Target, a bacterial DUF5615 domain-containing protein: MRLKVDENLPEEVAELLRQAGHDASTVLEQGLGGRADPDIARVCATEGRALLTLDVDFANVRRYSPSDYQGLIVMRLARQDKPHVLGVVRRLIALLEREPVERRLWIVEEERVRVRE

Starting nanobody (VHH), numbered sequentially along the chain: EVQLLESGGGEVQPGGSLRLSCAASGFTFSDYSMSWYRQAPGKQREWVSTIFTSGSTRYAESVKGRFTISRDNAKNTLYLQMSSLRAEDTAVYYCAKSNIRPKGDYLLLGEEPYWGQGTLVTVKP

Modelled complex:
Amino acid sequence: MRLKVDENLPEEVAELLRQAGHDASTVLEQGLGGRADPDIARVCATEGRALLTLDVDFANVRRYSPSDYQGLIVMRLARQDKPHVLGVVRRLIALLEREPVERRLWIVEEERVRVRE
Amino acid sequence: EVQLLESGGGEVQPGGSLRLSCAASGFTFSDYSMSWYRQAPGKQREWVSTIFTSGSTRYAESVKGRFTISRDNAKNTLYLQMSSLRAEDTAVYYCAKSNIRPKGDYLLLGEEPYWGQGTLVTVKP
Repeated sequence: MRLKVDENLPEEVAELLRQAGHDASTVLEQGLGGRADPDIARVCATEGRALLTLDVDFANVRRYSPSDYQGLIVMRLARQDKPHVLGVVRRLIALLEREPVERRLWIVEEERVRVRE
Repeated sequence: EVQLLESGGGEVQPGGSLRLSCAASGFTFSDYSMSWYRQAPGKQREWVSTIFTSGSTRYAESVKGRFTISRDNAKNTLYLQMSSLRAEDTAVYYCAKSNIRPKGDYLLLGEEPYWGQGTLVTVKP
């Protein structure tokens, strides 16, 4: 699966995805750091990549229609420290392997994923 | 009871082809996403491919273009057609059934799949 990892996530997230067999690139690796949310969303759509982010603004379905993207994965966690985020990402990776994300919004919490189409 | 039985493994030369099968019973096969995983000696299990209930497919980058997942819902059977095999494809291959339990509009995070017993694929040097 092809993913874009937003700059607000630990860099280790992309490595976890790559080790799980996914094609992950990061916003920072492409020199896109500091770009506005609509620009990041457009790059993801153009490249055919699902977006993985901590920025809950991407969960606004009126601004970012899930049908226009290969997946919008928004982590909405009680804590955002690196060990906590990585622990949730490890469990999320298994779900990404077995459940469809294309043209869906996934709102990821510690124990569940809410799915919007 | 859920049962998954893999078959079709064996020894093959580099560049060769194999077709794996997984016979499924104990659940409504067409209602679940089905996957292949593999585990090489001394390594962690890795995801290979998934076929969703819609018929859409997803592949790990290491196998994309070489492996084709398919399913036959009438025969309750999952397939993996492997071609252009390489030494790094040597592993025990496992059929897996998603055990994700939707509740309302969400999926439970962290639930383990059901696993088959595996079939060994050896690609000779």

All structures here were predicted, and every verdict on binding was computed from them rather than measured.

## Round 1

With p.Lys103Leu, p.Leu108Trp and p.Glu111Leu in CDR3, the modelled interface improved over the start. Binder Lys103 had lacked a steady partner, whereas Leu103 lay against target Arg116 and Glu117. Binder Leu108 had only grazed the surface; Trp108 packed against target Arg91, Leu95 and Glu111 through Val113, hydrogen-bonded to the target's Glu109 backbone and paired its main chain with target Glu111. Binder Leu111 kept the backbone bond to target Arg98 and added nonpolar contact with target Leu95 and Val113.

The extra hydrophobic packing probably outweighed a few contacts lost elsewhere, though no single mutation could be credited. This variant became the reference.

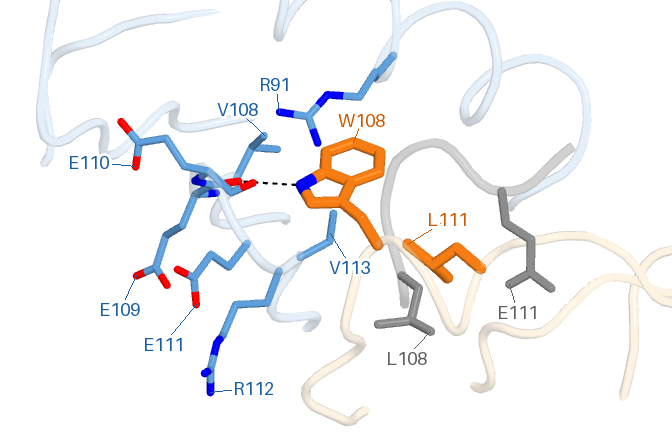
Mutations p.Leu108Trp and p.Glu111Leu beside target Arg91 and Val108 through Val113, with old side chains gray, new ones orange and target residues blue. Here and below, any dashes link polar atoms that lie close in one sampled model; the discussion ignores those that don't recur across predictions.

## Round 2

Combining p.Ser35Glu in CDR1 with p.Ile100Arg and p.Leu107Arg in CDR3 was expected to reduce affinity sharply. In the reference, binder Ser35 brushed target Arg98, binder Ile100 rested on target Glu99 and Val115, and binder Leu107 lay against target Arg112. The variant could not be placed reliably, so its contacts were unknown. Swapping two hydrophobic side chains for arginines near an arginine-rich strand may have been costly. The mutations were dropped.

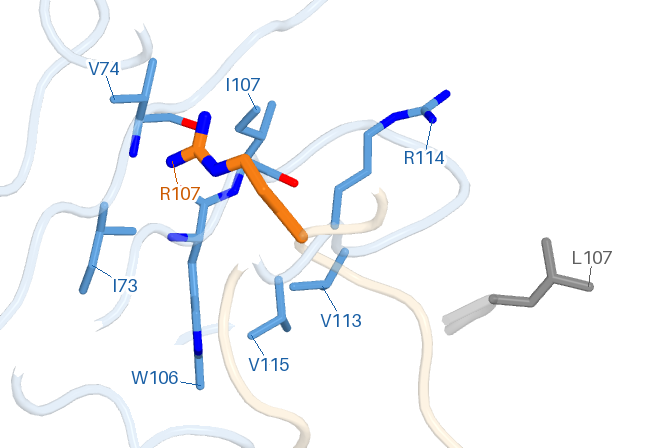
Mutation p.Leu107Arg, overlaid on the reference pose, with target Trp106, Ile107 and Val113 through Val115.

## Round 3

The CDR3 mutation p.Arg101Glu ranked far lower and was discarded. Neither side chain held a steady contact with the target. Elsewhere the binder even gained contacts, including a hydrogen bond from its Tyr37 to target Arg98, so the contacts did not explain the result.

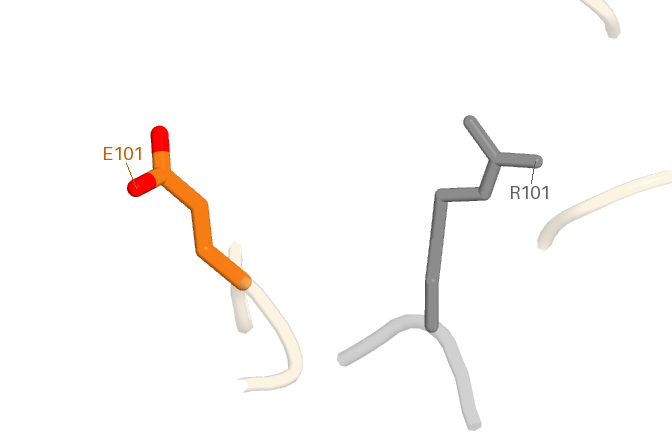
Mutation p.Arg101Glu, with the old binder overlaid on the new pose and no target residue near enough to draw.

## Round 4

After p.Phe52His in CDR2, the ranking was essentially unchanged. Binder Phe52 had covered target Glu99 and Pro100, while His52 kept only the proline contact. Flat rings often stack well on proline, and a smaller, more polar ring apparently sufficed. The reference retained Phe52.

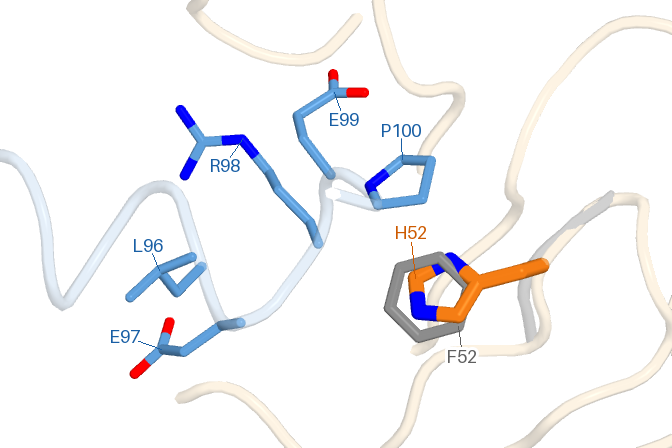
Mutation p.Phe52His beside target Leu96 through Pro100.

## Round 5

The variant carrying p.Arg58Glu in CDR2 was expected to be a much weaker binder. Binder Arg58 had hydrogen-bonded to the backbone of target Leu96; with glutamate, no dependable pose emerged. Glutamate cannot donate a hydrogen bond to a carbonyl, and it may also have been repelled by target Glu97 and Glu99. The arginine stayed.

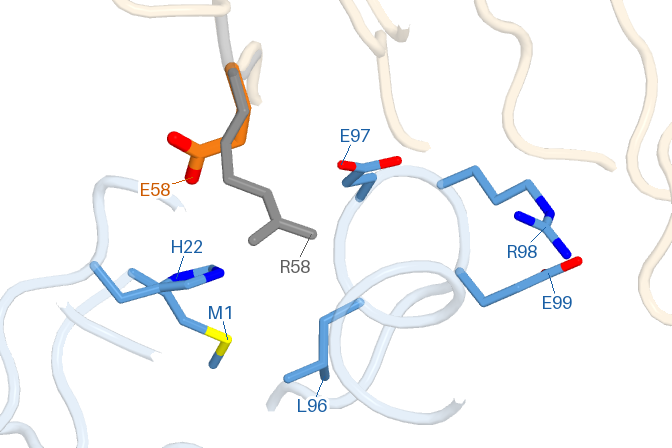
Mutation p.Arg58Glu, overlaid on the reference pose, with target Met1, His22 and Leu96 through Glu99.

## Round 6

With p.Phe52Met in CDR2 and p.Leu103Asp and p.Trp108Phe in CDR3, the modelled interface deteriorated. Binder Met52 still covered target Glu99 and Pro100. Binder Asp103 exchanged packing against target Arg116 and Glu117 for a hydrogen bond to the latter's backbone. Binder Phe108 occupied the tryptophan's patch and also reached target Val108 and Glu110 but, lacking the indole NH, lost the bond to the target's Glu109 backbone. Either loss could have mattered, and none of the three mutations was kept.

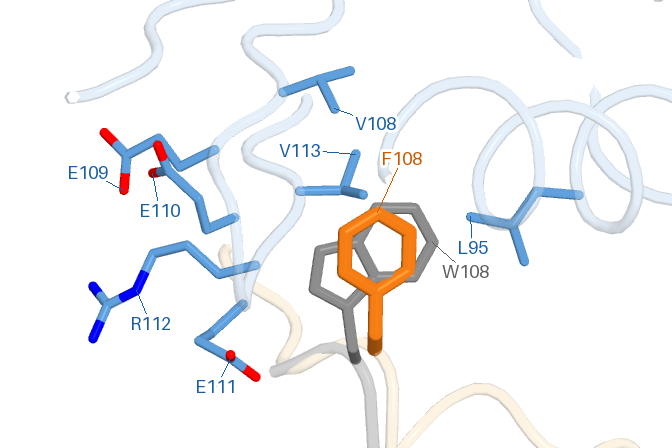
Mutation p.Trp108Phe with target Leu95 and Val108 through Val113.

## Round 7

Introducing p.Gly104Asp into CDR3 was expected to reduce affinity. The main chain of binder Gly104 had bonded to the target's Val115 backbone and to target Arg116. Binder Asp104 made no lasting contact, and new framework contacts from Tyr37 and Trp47 did not compensate. Glycine's small size and flexibility probably let the loop meet the target strand. The reference stood.

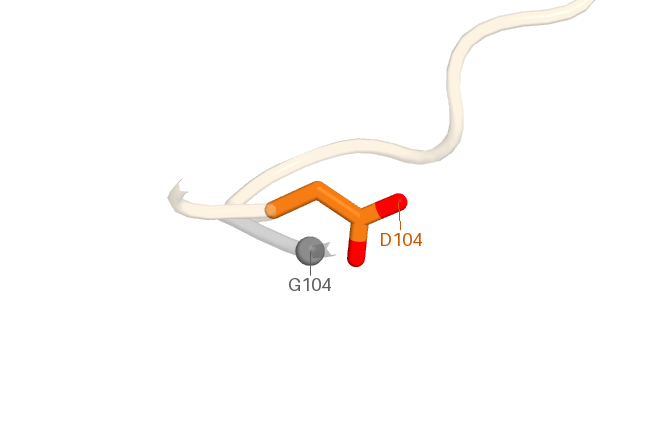
Mutation p.Gly104Asp, with the old binder overlaid on the new pose and no target residue within drawing range.

## Round 8

The CDR3 mutation p.Asn99Arg was expected to enhance affinity. Both the old and new residues bonded to target Glu99 through their backbone, and the only gain was between binder Trp108 and target Val108. A positive charge near target Glu99 might have helped, but no salt bridge appeared, leaving the cause uncertain. The mutation was carried into the reference.

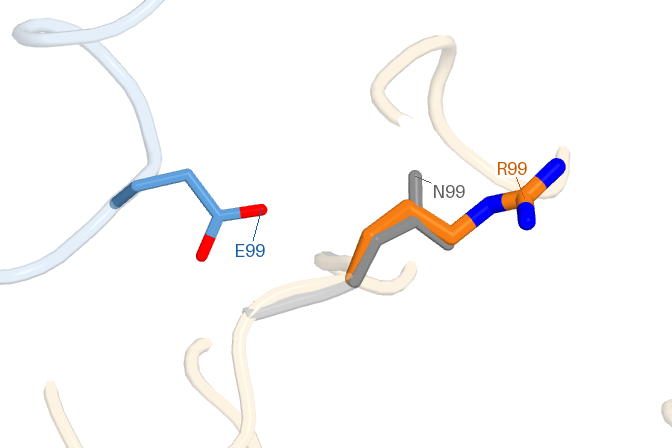
Mutation p.Asn99Arg next to target Glu99.

## Round 9

Together, p.Ile100Leu, p.Pro102Leu and p.Glu112Asp in CDR3 ranked far below the reference. Binder Leu100 kept the backbone bond to target Glu99 and the contact with target Val115, but its other packing moved from target Glu99 and Trp106 to Pro100. Binder Leu102 lost the proline's faint contact with target Arg104 and Val115, while binder position 112 still only skimmed target Arg98.

The salt bridge from binder Asp105 to target Arg114 was among the losses elsewhere. Removing a rigid proline and a β-branched isoleucine may have loosened the loop. The set was not retained.

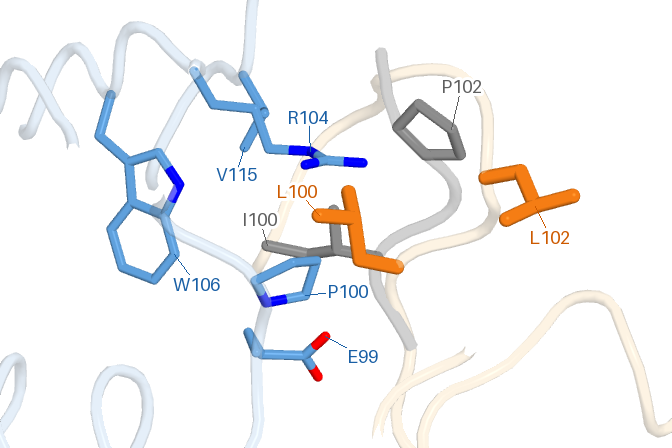
Mutations p.Ile100Leu and p.Pro102Leu with target Glu99, Pro100, Arg104, Trp106 and Val115.

## Round 10

When p.Arg101Glu was repeated on the newer reference, the modelled interface deteriorated greatly. Again neither residue had a steady target partner. The pose shifted, and binder Arg99 and Ile100 lost their backbone bonds to target Glu99 as binder Tyr37 and Ser98 gained contacts. Both rounds at this position suggested an indirect effect, perhaps through loop shape or overall charge. Binder Arg101 remained.

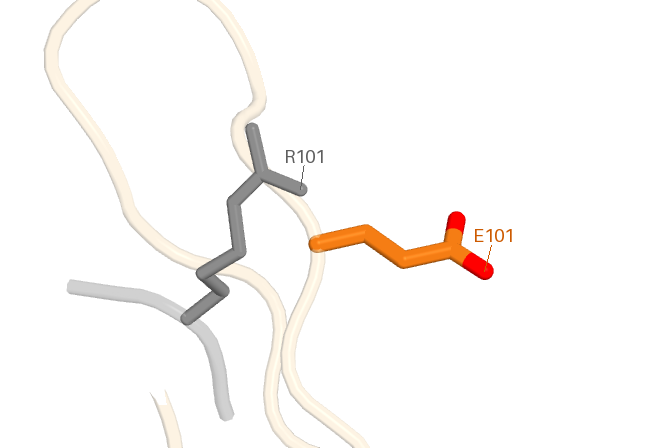
Mutation p.Arg101Glu, with the old binder superposed on the new pose and no target residue close enough to show.

## Round 11

The combination of p.Phe52Leu and p.Ser54Asp in CDR2 with p.Trp108Arg in CDR3 was expected to give a far weaker binder. Binder Leu52 kept target Glu99 but lost Pro100, and binder Asp54 lost the serine's glancing contact with target Glu102. Binder Arg108 merely brushed the patch that tryptophan had filled, plausibly because its charge suited neither target Leu95 nor target Arg91 and Arg112. The pose moved, breaking the backbone bonds to target Glu99. The reference was kept.

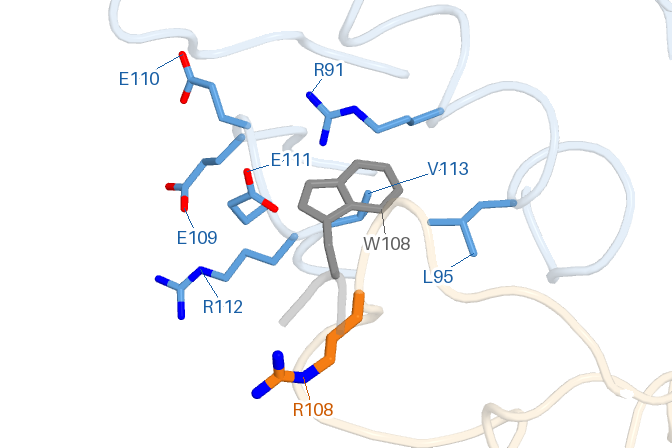
Mutation p.Trp108Arg with target Arg91, Leu95 and Glu109 through Val113.

## Round 12

On its own, p.Trp108Phe in CDR3 ranked much lower. Of the tryptophan's broad packing and hydrogen bonds, binder Phe108 retained only contact with target Arg112. The pose shifted, and binder Arg99 and Ile100 let go of target Glu99.

Phenylalanine had packed well in round 6, so it could fit the site, but in both rounds it lacked the bond to the target's Glu109 backbone. The indole's combination of bulk and a hydrogen-bond donor therefore seemed important, and tryptophan stayed.

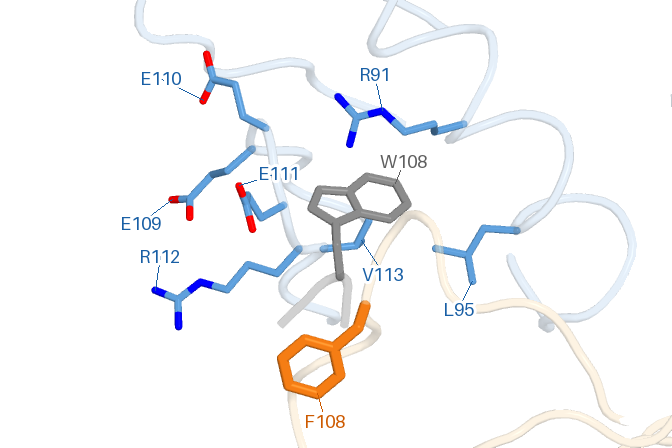
Mutation p.Trp108Phe beside target Arg91, Leu95 and Glu109 through Val113.

## Round 13

With p.Ser98Asn in CDR3, the design was expected to be a stronger binder. Binder Ser98 had scarcely reached target Arg98 and Glu99. Binder Asn98 packed against target Arg98 and hydrogen-bonded to its backbone, suggesting that the longer amide spanned a gap that serine left open. This variant became the reference.

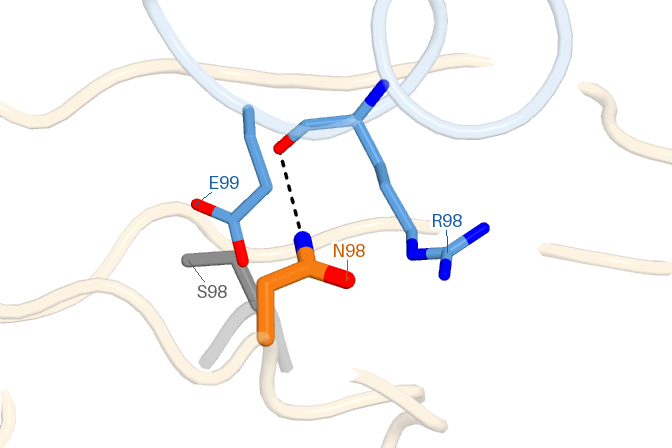
Mutation p.Ser98Asn with target Arg98 and Glu99.

## Round 14

Adding p.Phe52Gly in CDR2 with p.Pro102Glu and p.Gly104Phe in CDR3 was expected to reduce affinity severely. No trustworthy pose was obtained. In the reference, binder Phe52 covered target Arg98 through Pro100, binder Pro102 lightly touched target Arg104 and Val115, and the binder's Gly104 backbone bonded to target Val115 and Arg116. Lost ring packing, a looser loop or crowding at the strand could each have contributed. All three were set aside.

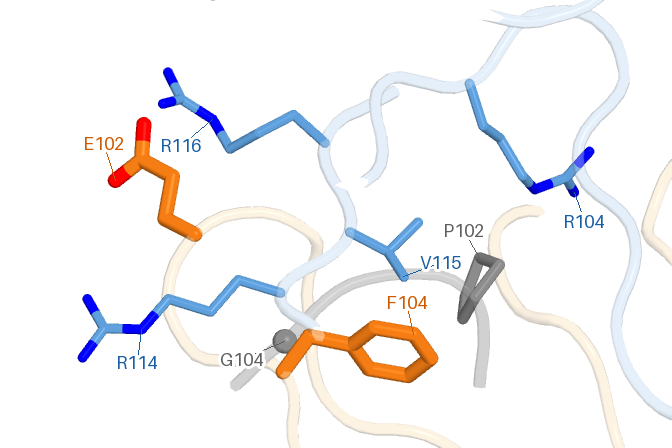
Mutations p.Gly104Phe and p.Pro102Glu with target Arg104 and Arg114 through Arg116.

## Round 15

Following p.Asn98His in CDR3, the modelled interface deteriorated markedly. Binder His98 still lay against target Arg98 but no longer bonded to its backbone. Binder Trp47 also lost its bond to the target's Glu97 backbone, and binder Trp108 and Leu111 lost contact with target Val108 and Val113, respectively. The ring was perhaps too bulky to reproduce the amide's geometry. Asparagine was retained.

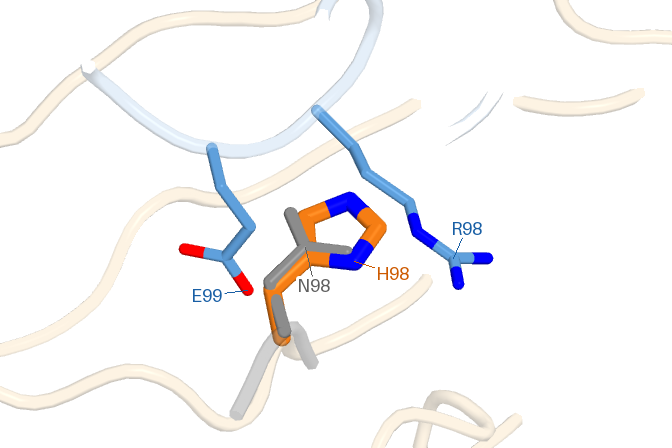
Mutation p.Asn98His with target Arg98 and Glu99.

## Final design

The best design was the round 13 reference, carrying p.Ser98Asn, p.Asn99Arg, p.Lys103Leu, p.Leu108Trp and p.Glu111Leu. It ranked far higher than the start, and its interface was predicted with confidence.

Final sequence: EVQLLESGGGEVQPGGSLRLSCAASGFTFSDYSMSWYRQAPGKQREWVSTIFTSGSTRYAESVKGRFTISRDNAKNTLYLQMSSLRAEDTAVYYCAKNRIRPLGDYLWLGLEPYWGQGTLVTVKP

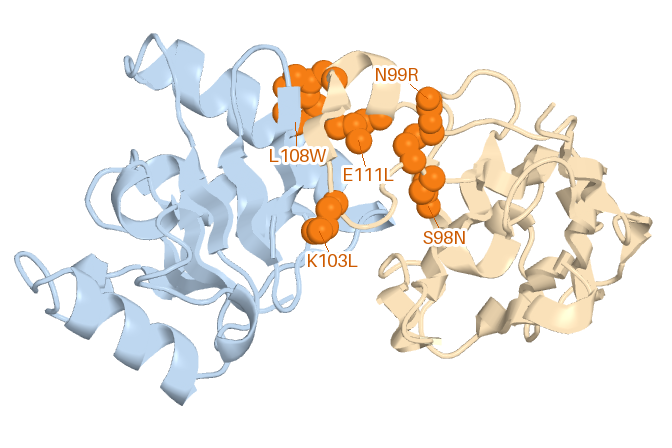
The whole final complex, with the target pale blue, the binder pale orange and side chains that differ from the start as orange spheres.

## What the predictions favored

The predictions favored a CDR3 running along the target's Arg112 to Arg116 strand, held by main-chain bonds from binder Gly104, Tyr106 and Trp108 and by salt bridges from binder Asp105 to target Arg114 and Arg116. The clearest side-chain preference was tryptophan at binder position 108, covering the patch around target Leu95 and Val113 while bonding to the adjoining loop's backbone. Binder Ile100, Leu103, Leu107 and Leu111 added hydrophobic packing, although none was tested alone.

Along target Leu96 to Pro100, the models favored side chains that donate hydrogen bonds to the backbone, notably binder Arg58 and Asn98, supported by Trp47 and Thr50. Either phenylalanine or histidine served at binder position 52, against target Pro100. Arginine was preferred at binder positions 99 and 101, for reasons the contacts left open.

The single changes to avoid in the binder were acidic residues at 58, 101 or 104, histidine at 98 and phenylalanine at 108. Replacing binder Pro102, or placing arginine at 100, 107 or 108, was also disfavored, though only in combination with other mutations.